A minibinder for a putative pre-16S rRNA nuclease

The target is a putative pre-16S rRNA nuclease from Candidatus Paceibacterota, possibly a single domain of it.

Target sequence: MNKLSTLGIDYGVKRIGVAVSYHSLAEPLKIIPHGNAVFADLQRIIDEHSVGYLVFGISDGEMAEKTRIFAEKLKLITGLPIAFIDEAYSSKQVHAKMKIKRGPRRSQQKPIDHFVAAELLQEWLDSKLLQEERYA

The starting binder is a helical protein of 72 residues: PSEESEEFVEEYRDYLENGPLDEEELRDLMFEVMFFMEEMDDEGKVTPELEEELDEIRLEAFKKALELRAAQ

Modelled complex:
């Protein structure tokens, strides 16, 4: 009961990448469609994983505005606190890593939004740990 | 089980066993294994046996990564 998980969210217009962490290591979870059922899908994930905190990757421009609007609506629906972390570089790094290791499989163009979500969540978790070490 | 999937499982086990791997390498392995299983699932090629083998590798890599964090 005292251990609540954190959910990492890679917002997109067509797809939402989702990752989760119970302690210090983020795991990719799934990609869900950004359609009529998106909030119901997210609530189900939140319930299944006992989520207590939401972390959104955020960039700039119009996409950042859409992300903030979506995050505020999710906060209102769930009552959960939200944080944002700058993801401008994370998606490119994840794509590069997956492309290099897979090589020929690149031709399938499979989405990796949940891997991006895991990376941004990990960066957020790592920043929290470093801050705690400074005050310890 | 296909010959291709068995070859990938052997390759992933060798990579994990020939360590020691650092945390980044272990996380990269977890991503590769998960991505491979998702590709096989899209093609309808996941058997219960393949899923079990890939989950075992993924969970071992995850466990090792957690152990490295705890040792810091």
């Amino acid at each position: 009961m005292n251990k609540l998980s954190t959910l990492g969210i890679d917002y997109g217009v067509k797809r939402i990448g989702v990752a989760v962490s119970y302690h210090s290591l983020a795991e990719p979870l799934k990609i869900i469609p950004h359609g009529n059922a998106v909030f119901a899908d997210l609530q189900r994930i939140i319930d299944e994983h006992s989520v207590g905190y939401l972390v959104f990757g955020i960039s700039d421009g119009e996409m950042a505005e859409k992300t903030r609007i979506f995050a505020e609506k999710l906060k209102l629906i769930t009552g959960l606190p939200i944080a944002f972390i700058d993801e401008a570089y994370s998606s490119k790094q994840v794509h590069a890593k997956m492309k290099i290791k897979r090589g020929p499989r690149r031709s399938q163009q499979k989405p990796i939004d949940h891997f991006v979500a895991a990376e941004l969540l990990q960066e957020w978790l790592d920043s929290k740990l470093l801050q705690e070490e400074r005050y310890a | 089980p296909s010959e291709e999937s068995e070859e990938f499982v052997e390759e992933y086990r060798d990579y994990l066993e020939n360590g020691p791997l650092d945390e980044e390498e272990l996380r990269d392995l977890m991503f590769e294994v998960m991505f491979f299983m998702e590709e096989m699932d899209d093609e309808g090629k996941v058997t219960p046996e393949l899923e079990e083998e890939l989950d075992e590798i993924r969970l071992e890599a995850f466990k090792k990564a957690l152990e490295l964090r705890a040792a810091q």

The site combines a strand segment around target Leu25, Glu27 and Pro28, a helical face bearing His114, Phe115 and Glu119, and a basic stretch from Lys97 to Lys110. The binder meets it mainly with its second and third helices. All structures and binding effects here are predictions from computer-generated interfaces, not measurements.

1. The candidate carrying E39D and D55E is predicted to underperform the running best, which is the starting design. In helix 2, binder Glu39 forms salt bridges with target Arg102 and Arg105; the shorter aspartate pairs with Lys110 instead. Binder position 55 has no steady contact in either form. New contacts from binder Glu11 and Phe36 apparently do not compensate, and the starting design stays.

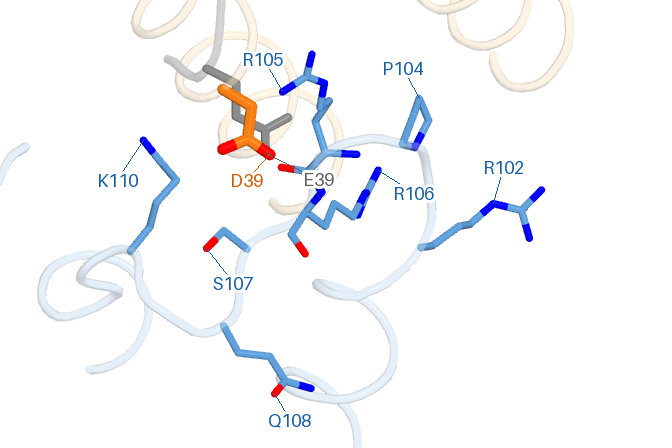
E39D near target Arg102, Arg105 and Lys110, with the old side chain gray, the new one orange and target residues blue. These views use one predicted model apiece and draw its polar contacts as dashes; the description keeps to bonds found in a majority of the models.

2. The predicted effect of R27W, E32Q, E43D and F62R is reduced binding. Tryptophan at binder position 27 cannot keep the salt bridge to target Glu119. Binder Arg62 leaves Leu25 and Glu27, where the phenylalanine lay, for target Glu119 and Asp126. Binder position 32 moves from Lys101 to Ile100, and 43 stays unengaged. The whole pose changes, so no substitution can be judged alone.

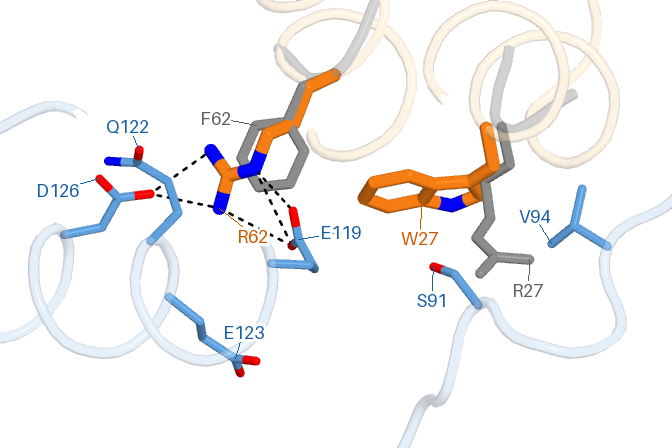
F62R and R27W near target Val94, Glu119, Gln122 and Asp126, with the old binder overlaid on the new pose.

3. For binding, Y15R, M30R, E39D and D55E are together predicted to be beneficial, and all are carried forward. Binder Met30 has no steady contact, whereas Arg30 forms a salt bridge with target Glu27; binder Phe62 and Leu66 also gain contact with Tyr22. Binder Asp39 again pairs with Lys110, and Glu55 remains free. Only the two arginines distinguish this candidate from the first. Arg30 is the likelier contributor, since binder Arg15 lies near the like charge of target Lys101.

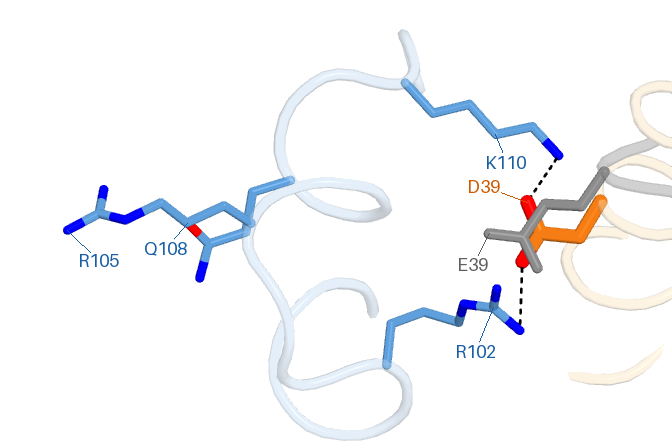
E39D with target Arg102, Arg105, Gln108 and Lys110.

4. With D28M, R30E, F36Y and R58V, the binder falls far below the running best in predicted binding, and no reliable pose emerges. Binder Arg30 and Arg58 both pair with target Glu27; one becomes a like charge and the other a small hydrophobe. Methionine also cannot replace binder Asp28 as a partner for Lys97, while Phe36 has no steady contact to lose. The lost charge pairing is a plausible cause.

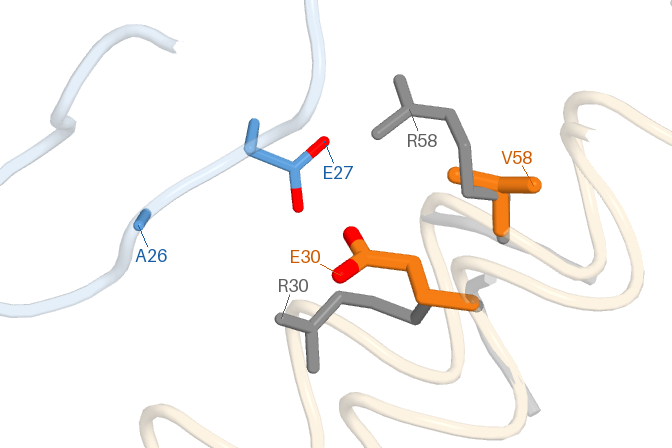
R30E and R58V near target Ala26 and Glu27, overlaid on the earlier pose.

5. Modelled binding is reduced by F35V and E38D. Binder Phe35 lies against target Met98, Lys110, Ile112 and Phe115; valine keeps Met98 and Phe115 and touches Arg102, but loses the others. Binder Asp38 contacts Lys110 and gives up the glutamate's hydrogen bond to His114. Both side chains are shorter, which suggests that reach matters here.

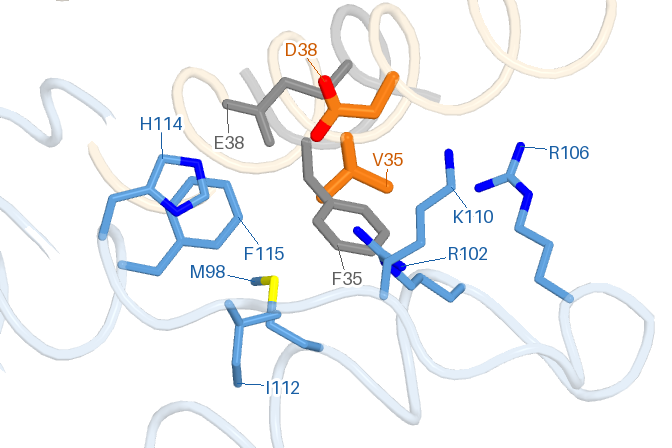
F35V and E38D among target Met98, Lys110, Ile112, His114 and Phe115.

6. The pair E11V and E38K is predicted to be strongly detrimental, leaving the placement uncertain. Valine cannot keep the salt bridge from binder Glu11, in helix 1, to target Lys101. Lysine replaces the acid that hydrogen-bonds to target His114 and would put positive charge near Lys110. Both substitutions probably suit this basic surface poorly.

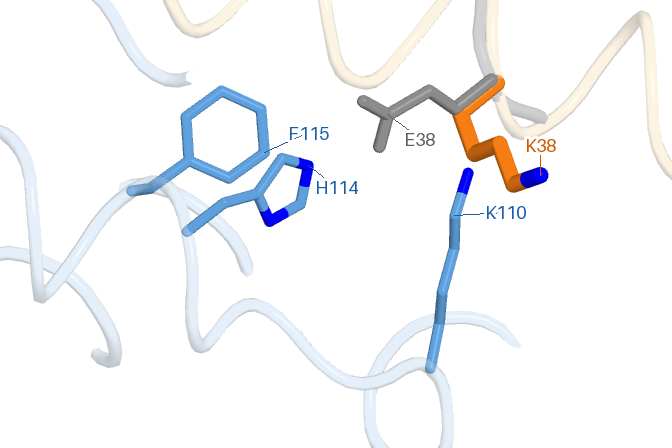
E38K near target Lys110, His114 and Phe115, overlaid on the earlier pose.

7. The candidate with R27K, F31Y, M34K and R69H is expected to bind far less well than the running best, and has no dependable pose. Binder Phe31 and Met34 cover target Pro28 and Phe115, a nonpolar patch where a hydroxyl or a charge may be costly to bury. The other substitutions alter the binder arginines that pair with target Glu119 and Asp126. Their separate effects cannot be resolved.

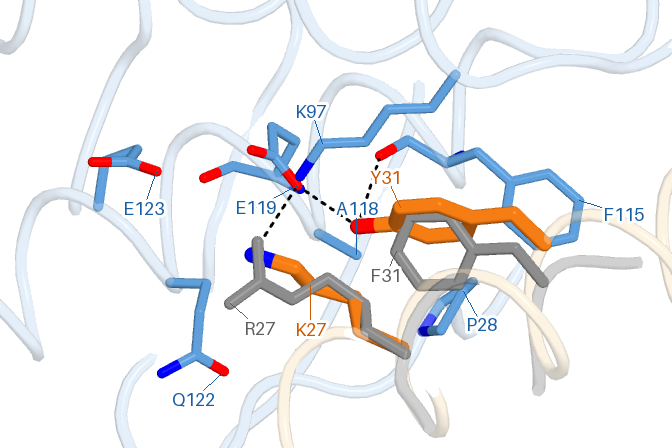
F31Y and R27K near target Pro28, Phe115, Ala118 and Glu119.

8. The effect of E24K and F31M is weaker computed binding. Charge reversal at binder position 24 removes the salt bridge to target Lys97. Binder Met31 touches Met98 and Phe115 but loses the phenylalanine's contacts with Pro28 and Ala118. A flexible chain appears to cover this patch less fully than a ring, although either substitution could explain the decline.

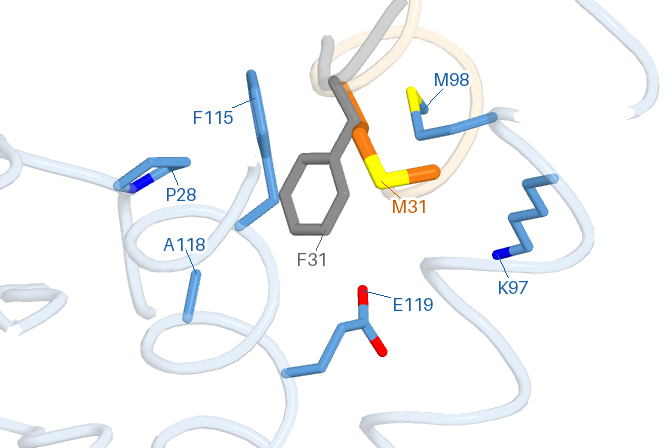
F31M among target Pro28, Met98, Phe115 and Ala118.

9. Together, R30Q and E32D are predicted to be highly detrimental. Binder Asp32 keeps the glutamate's salt bridge to target Lys101, but neutral Gln30 loses Glu27 and finds no other partner. Contacts also lapse between binder Phe62 and Leu66 and target Tyr22, and Glu38 no longer rests against His114. The pattern suggests that Arg30 helps seat the wider interface.

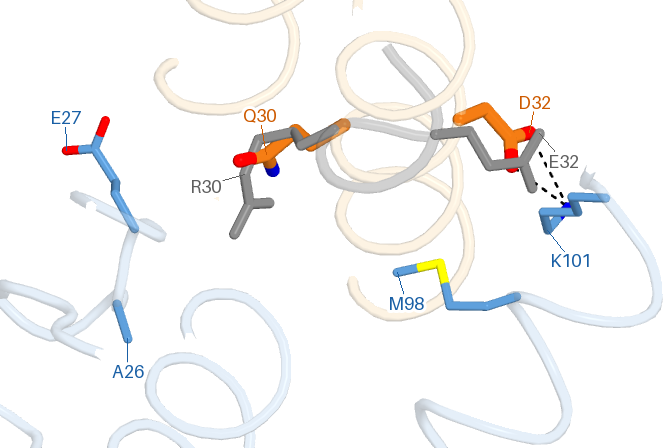
E32D and R30Q near target Ala26, Glu27, Met98 and Lys101.

10. Carrying R27V, F31M, E38N and R58K, the binder is predicted to underperform the running best by a wide margin, with no trustworthy pose. Valine cannot pair with target Glu119, methionine removes the ring over Pro28 and Phe115, and asparagine shortens and neutralizes the partner of His114. Only binder Lys58 keeps its predecessor's charge, which suits Glu27. The losses may be cumulative.

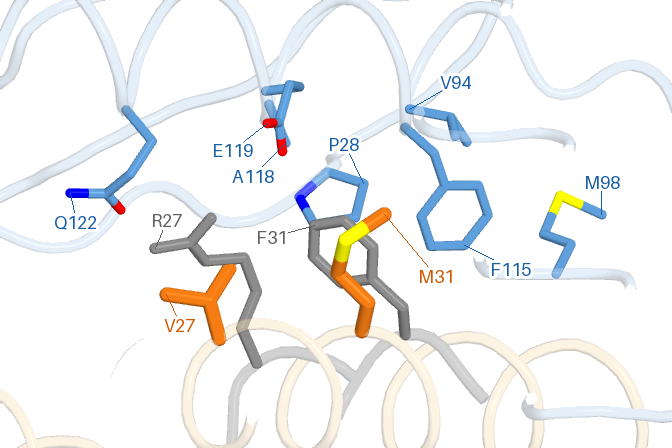
F31M and R27V near target Pro28, Phe115, Glu119 and Gln122.

11. Predicted binding is greatly reduced by E11F and R30K, and the pose becomes uncertain. Phenylalanine removes the binder's acidic partner for target Lys101. Lysine at position 30 retains the charge that suits target Glu27, but lacks arginine's reach and its broad hydrogen-bonding group. Charge alone may be insufficient there, though the loss of binder Glu11 is an equally possible cause.

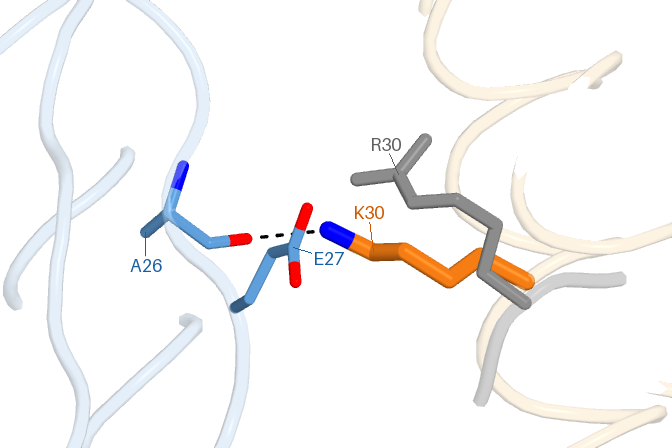
R30K beside target Ala26 and Glu27.

12. As far as modelled binding goes, L29A and M34V are beneficial, and both enter the running best. Binder position 29 has no steady target contact before or after. Binder Val34 sits against target Pro28 and Phe115 just as methionine does, while Asp28 shifts from Lys97 toward Lys101. A compact side chain may fit the patch more neatly, but the contacts do not clearly explain the gain.

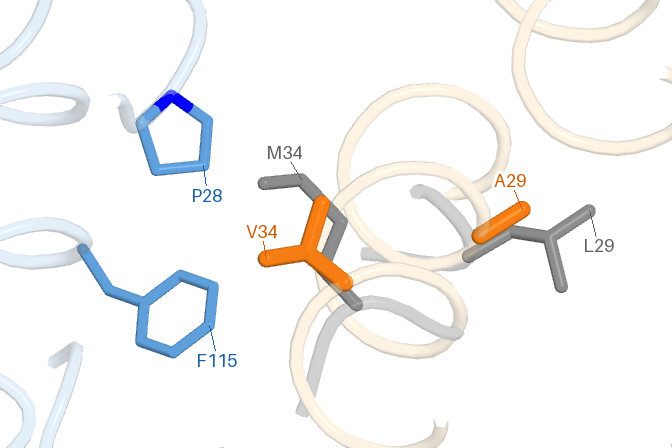
M34V and L29A, drawn with target Pro28 and Phe115.

13. The D28E and E38R candidate trails the running best badly in predicted binding, and cannot be placed with confidence. Binder Glu38 now forms a salt bridge with target Lys110 as well as its hydrogen bond to His114, so arginine would turn attraction into repulsion. That seems more disruptive than lengthening the acid at binder position 28, which pairs with Lys101.

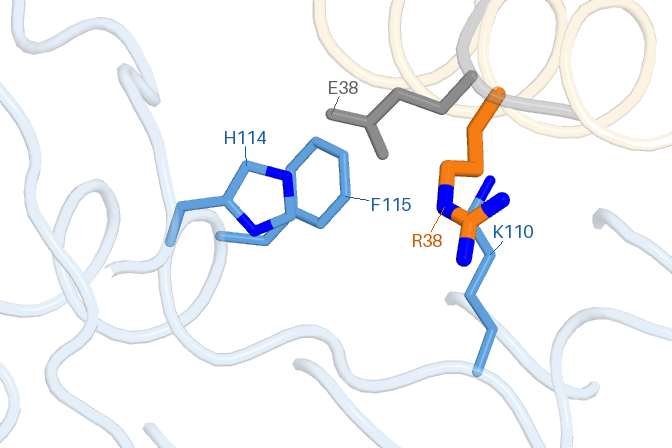
E38R near target Lys110, His114 and Phe115, overlaid on the earlier pose.

14. The computed effect of E24D and E38Y is a large drop in binding, without a settled pose. Aspartate shortens the binder's reach toward target Lys97. Tyrosine at position 38 can form hydrogen bonds, but it is bulky and offers Lys110 no negative charge. This suggests that polarity alone does not suffice beside His114.

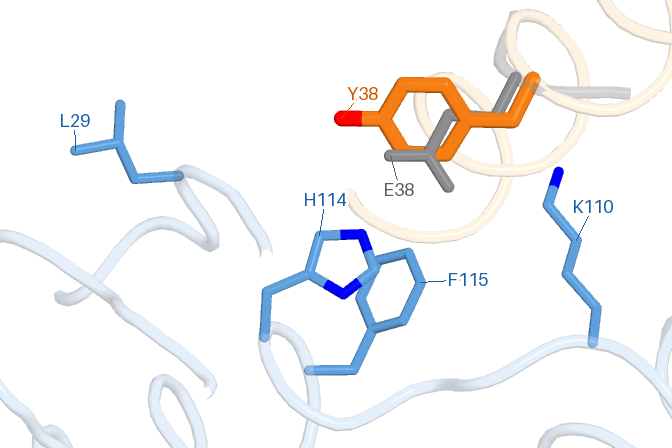
E38Y near target Lys110, His114 and Phe115, overlaid on the earlier pose.

15. The substitutions V46L and F62I are predicted to be beneficial, and both are kept. Binder position 46, in a loop, makes no steady target contact in either form. In helix 3, Ile62 meets target Tyr22, Leu25 and Glu27 as phenylalanine does. Binder Arg30 gains contact with Leu25 and Leu66 regains Tyr22, while Asp28 and Glu43 lose some packing on the basic stretch. The smaller residue may let the binder settle closer to the strand.

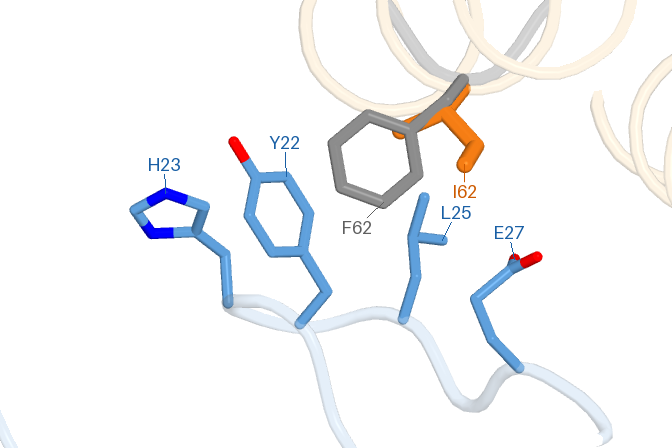
F62I beside target Tyr22, His23, Leu25 and Glu27.

16. With V34I and I62F, the binder is predicted to underperform the running best. Both larger side chains keep the same target partners, Pro28 and Phe115 for position 34 and Tyr22, Leu25 and Glu27 for position 62. However, binder Arg30 loses Leu25 and Glu4 loses Arg106, although Glu24 regains Lys97. The result is consistent with a preference for compact hydrophobes, without isolating either position.

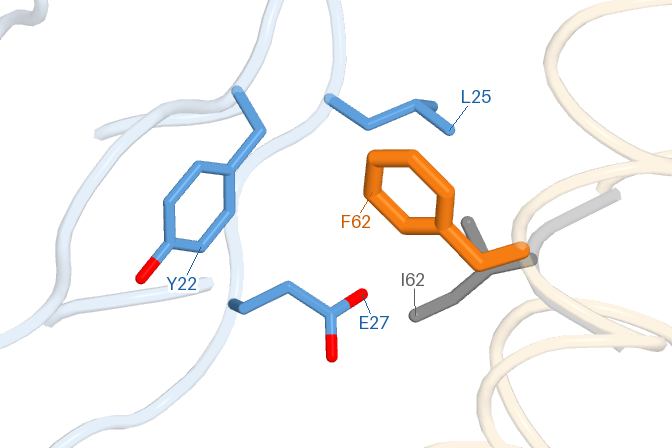
I62F beside target Tyr22, Leu25 and Glu27.

17. Expected binding is sharply reduced by R58Y and A65P, and no credible pose remains. Tyrosine cannot reproduce the salt bridge from binder Arg58 to target Glu27. Binder Ala65 rests on target Leu25, and proline, lacking a backbone amide hydrogen, is likely to distort helix 3 there.

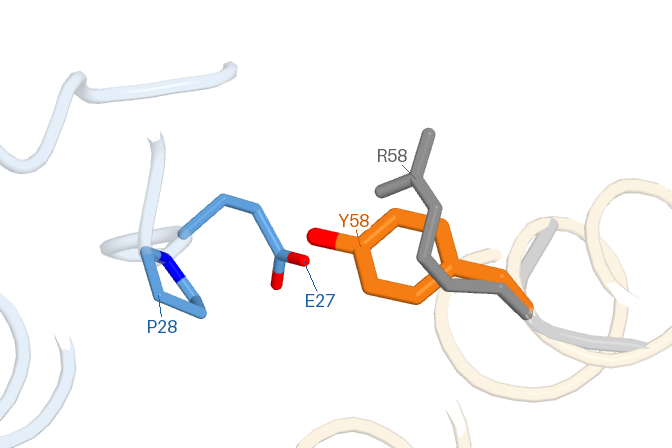
R58Y near target Glu27 and Pro28, overlaid on the earlier pose.

18. The combination of E32Q, V33M, E38R and I62R is predicted to be severely detrimental, with the pose unresolved. Binder Glu32 only grazes target Lys99 to Lys101, and Val33 has no steady contact. The arginines are the likelier causes, since one would face target Lys110 and the other brings charge to the Tyr22 and Leu25 surface.

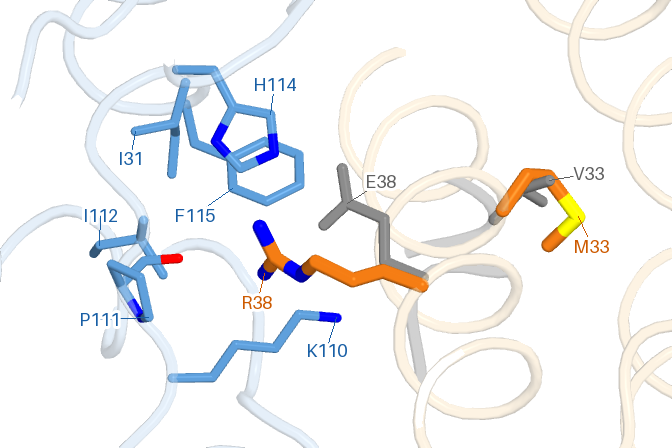
E38R and V33M near target Lys110, Ile112, His114 and Phe115, overlaid on the earlier pose.

The best design overall is candidate 15, which carries Y15R, L29A, M30R, M34V, E39D, V46L, D55E and F62I. Its interface is confidently modelled, and it is predicted to bind far better than the starting design.

Final sequence: PSEESEEFVEEYRDRLENGPLDEEELRDARFEVVFFMEDMDDEGKLTPELEEELEEIRLEAIKKALELRAAQ

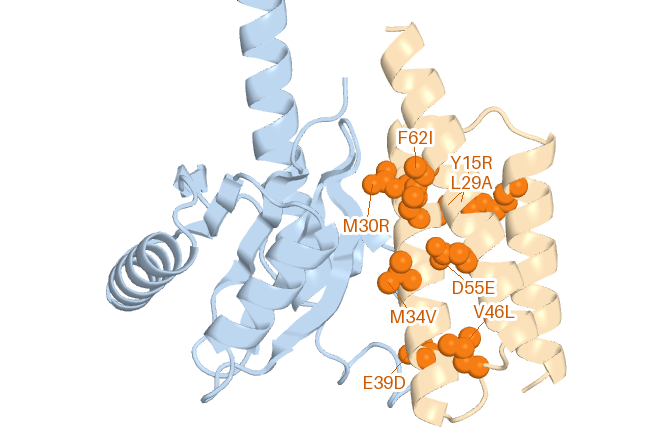
The final complex, with the target pale blue, the binder pale orange and the side chains that differ from the start as orange spheres.

The predictions favor a hydrophobic center in helix 2, with binder Phe31, Phe35 and a compact Val34 covering target Pro28, Met98 and Phe115. In helix 3, they favor nonpolar Ile62, Ala65 and Leu66 against target Tyr22 and Leu25. Around these patches they favor complementary charges: binder arginines at 30 and 58 for target Glu27, at 27 for Glu119 and at 69 for Asp126, and acids toward the basic stretch, above all Glu38 for Lys110 and His114.

Because the substitutions come in groups, these preferences are inferences. The predictions argue against replacing binder Glu38 or Arg30, even with residues of the same charge, and against shrinking the phenylalanines at 31 and 35. They also disfavor charge at 34 or 62 and proline within helix 3.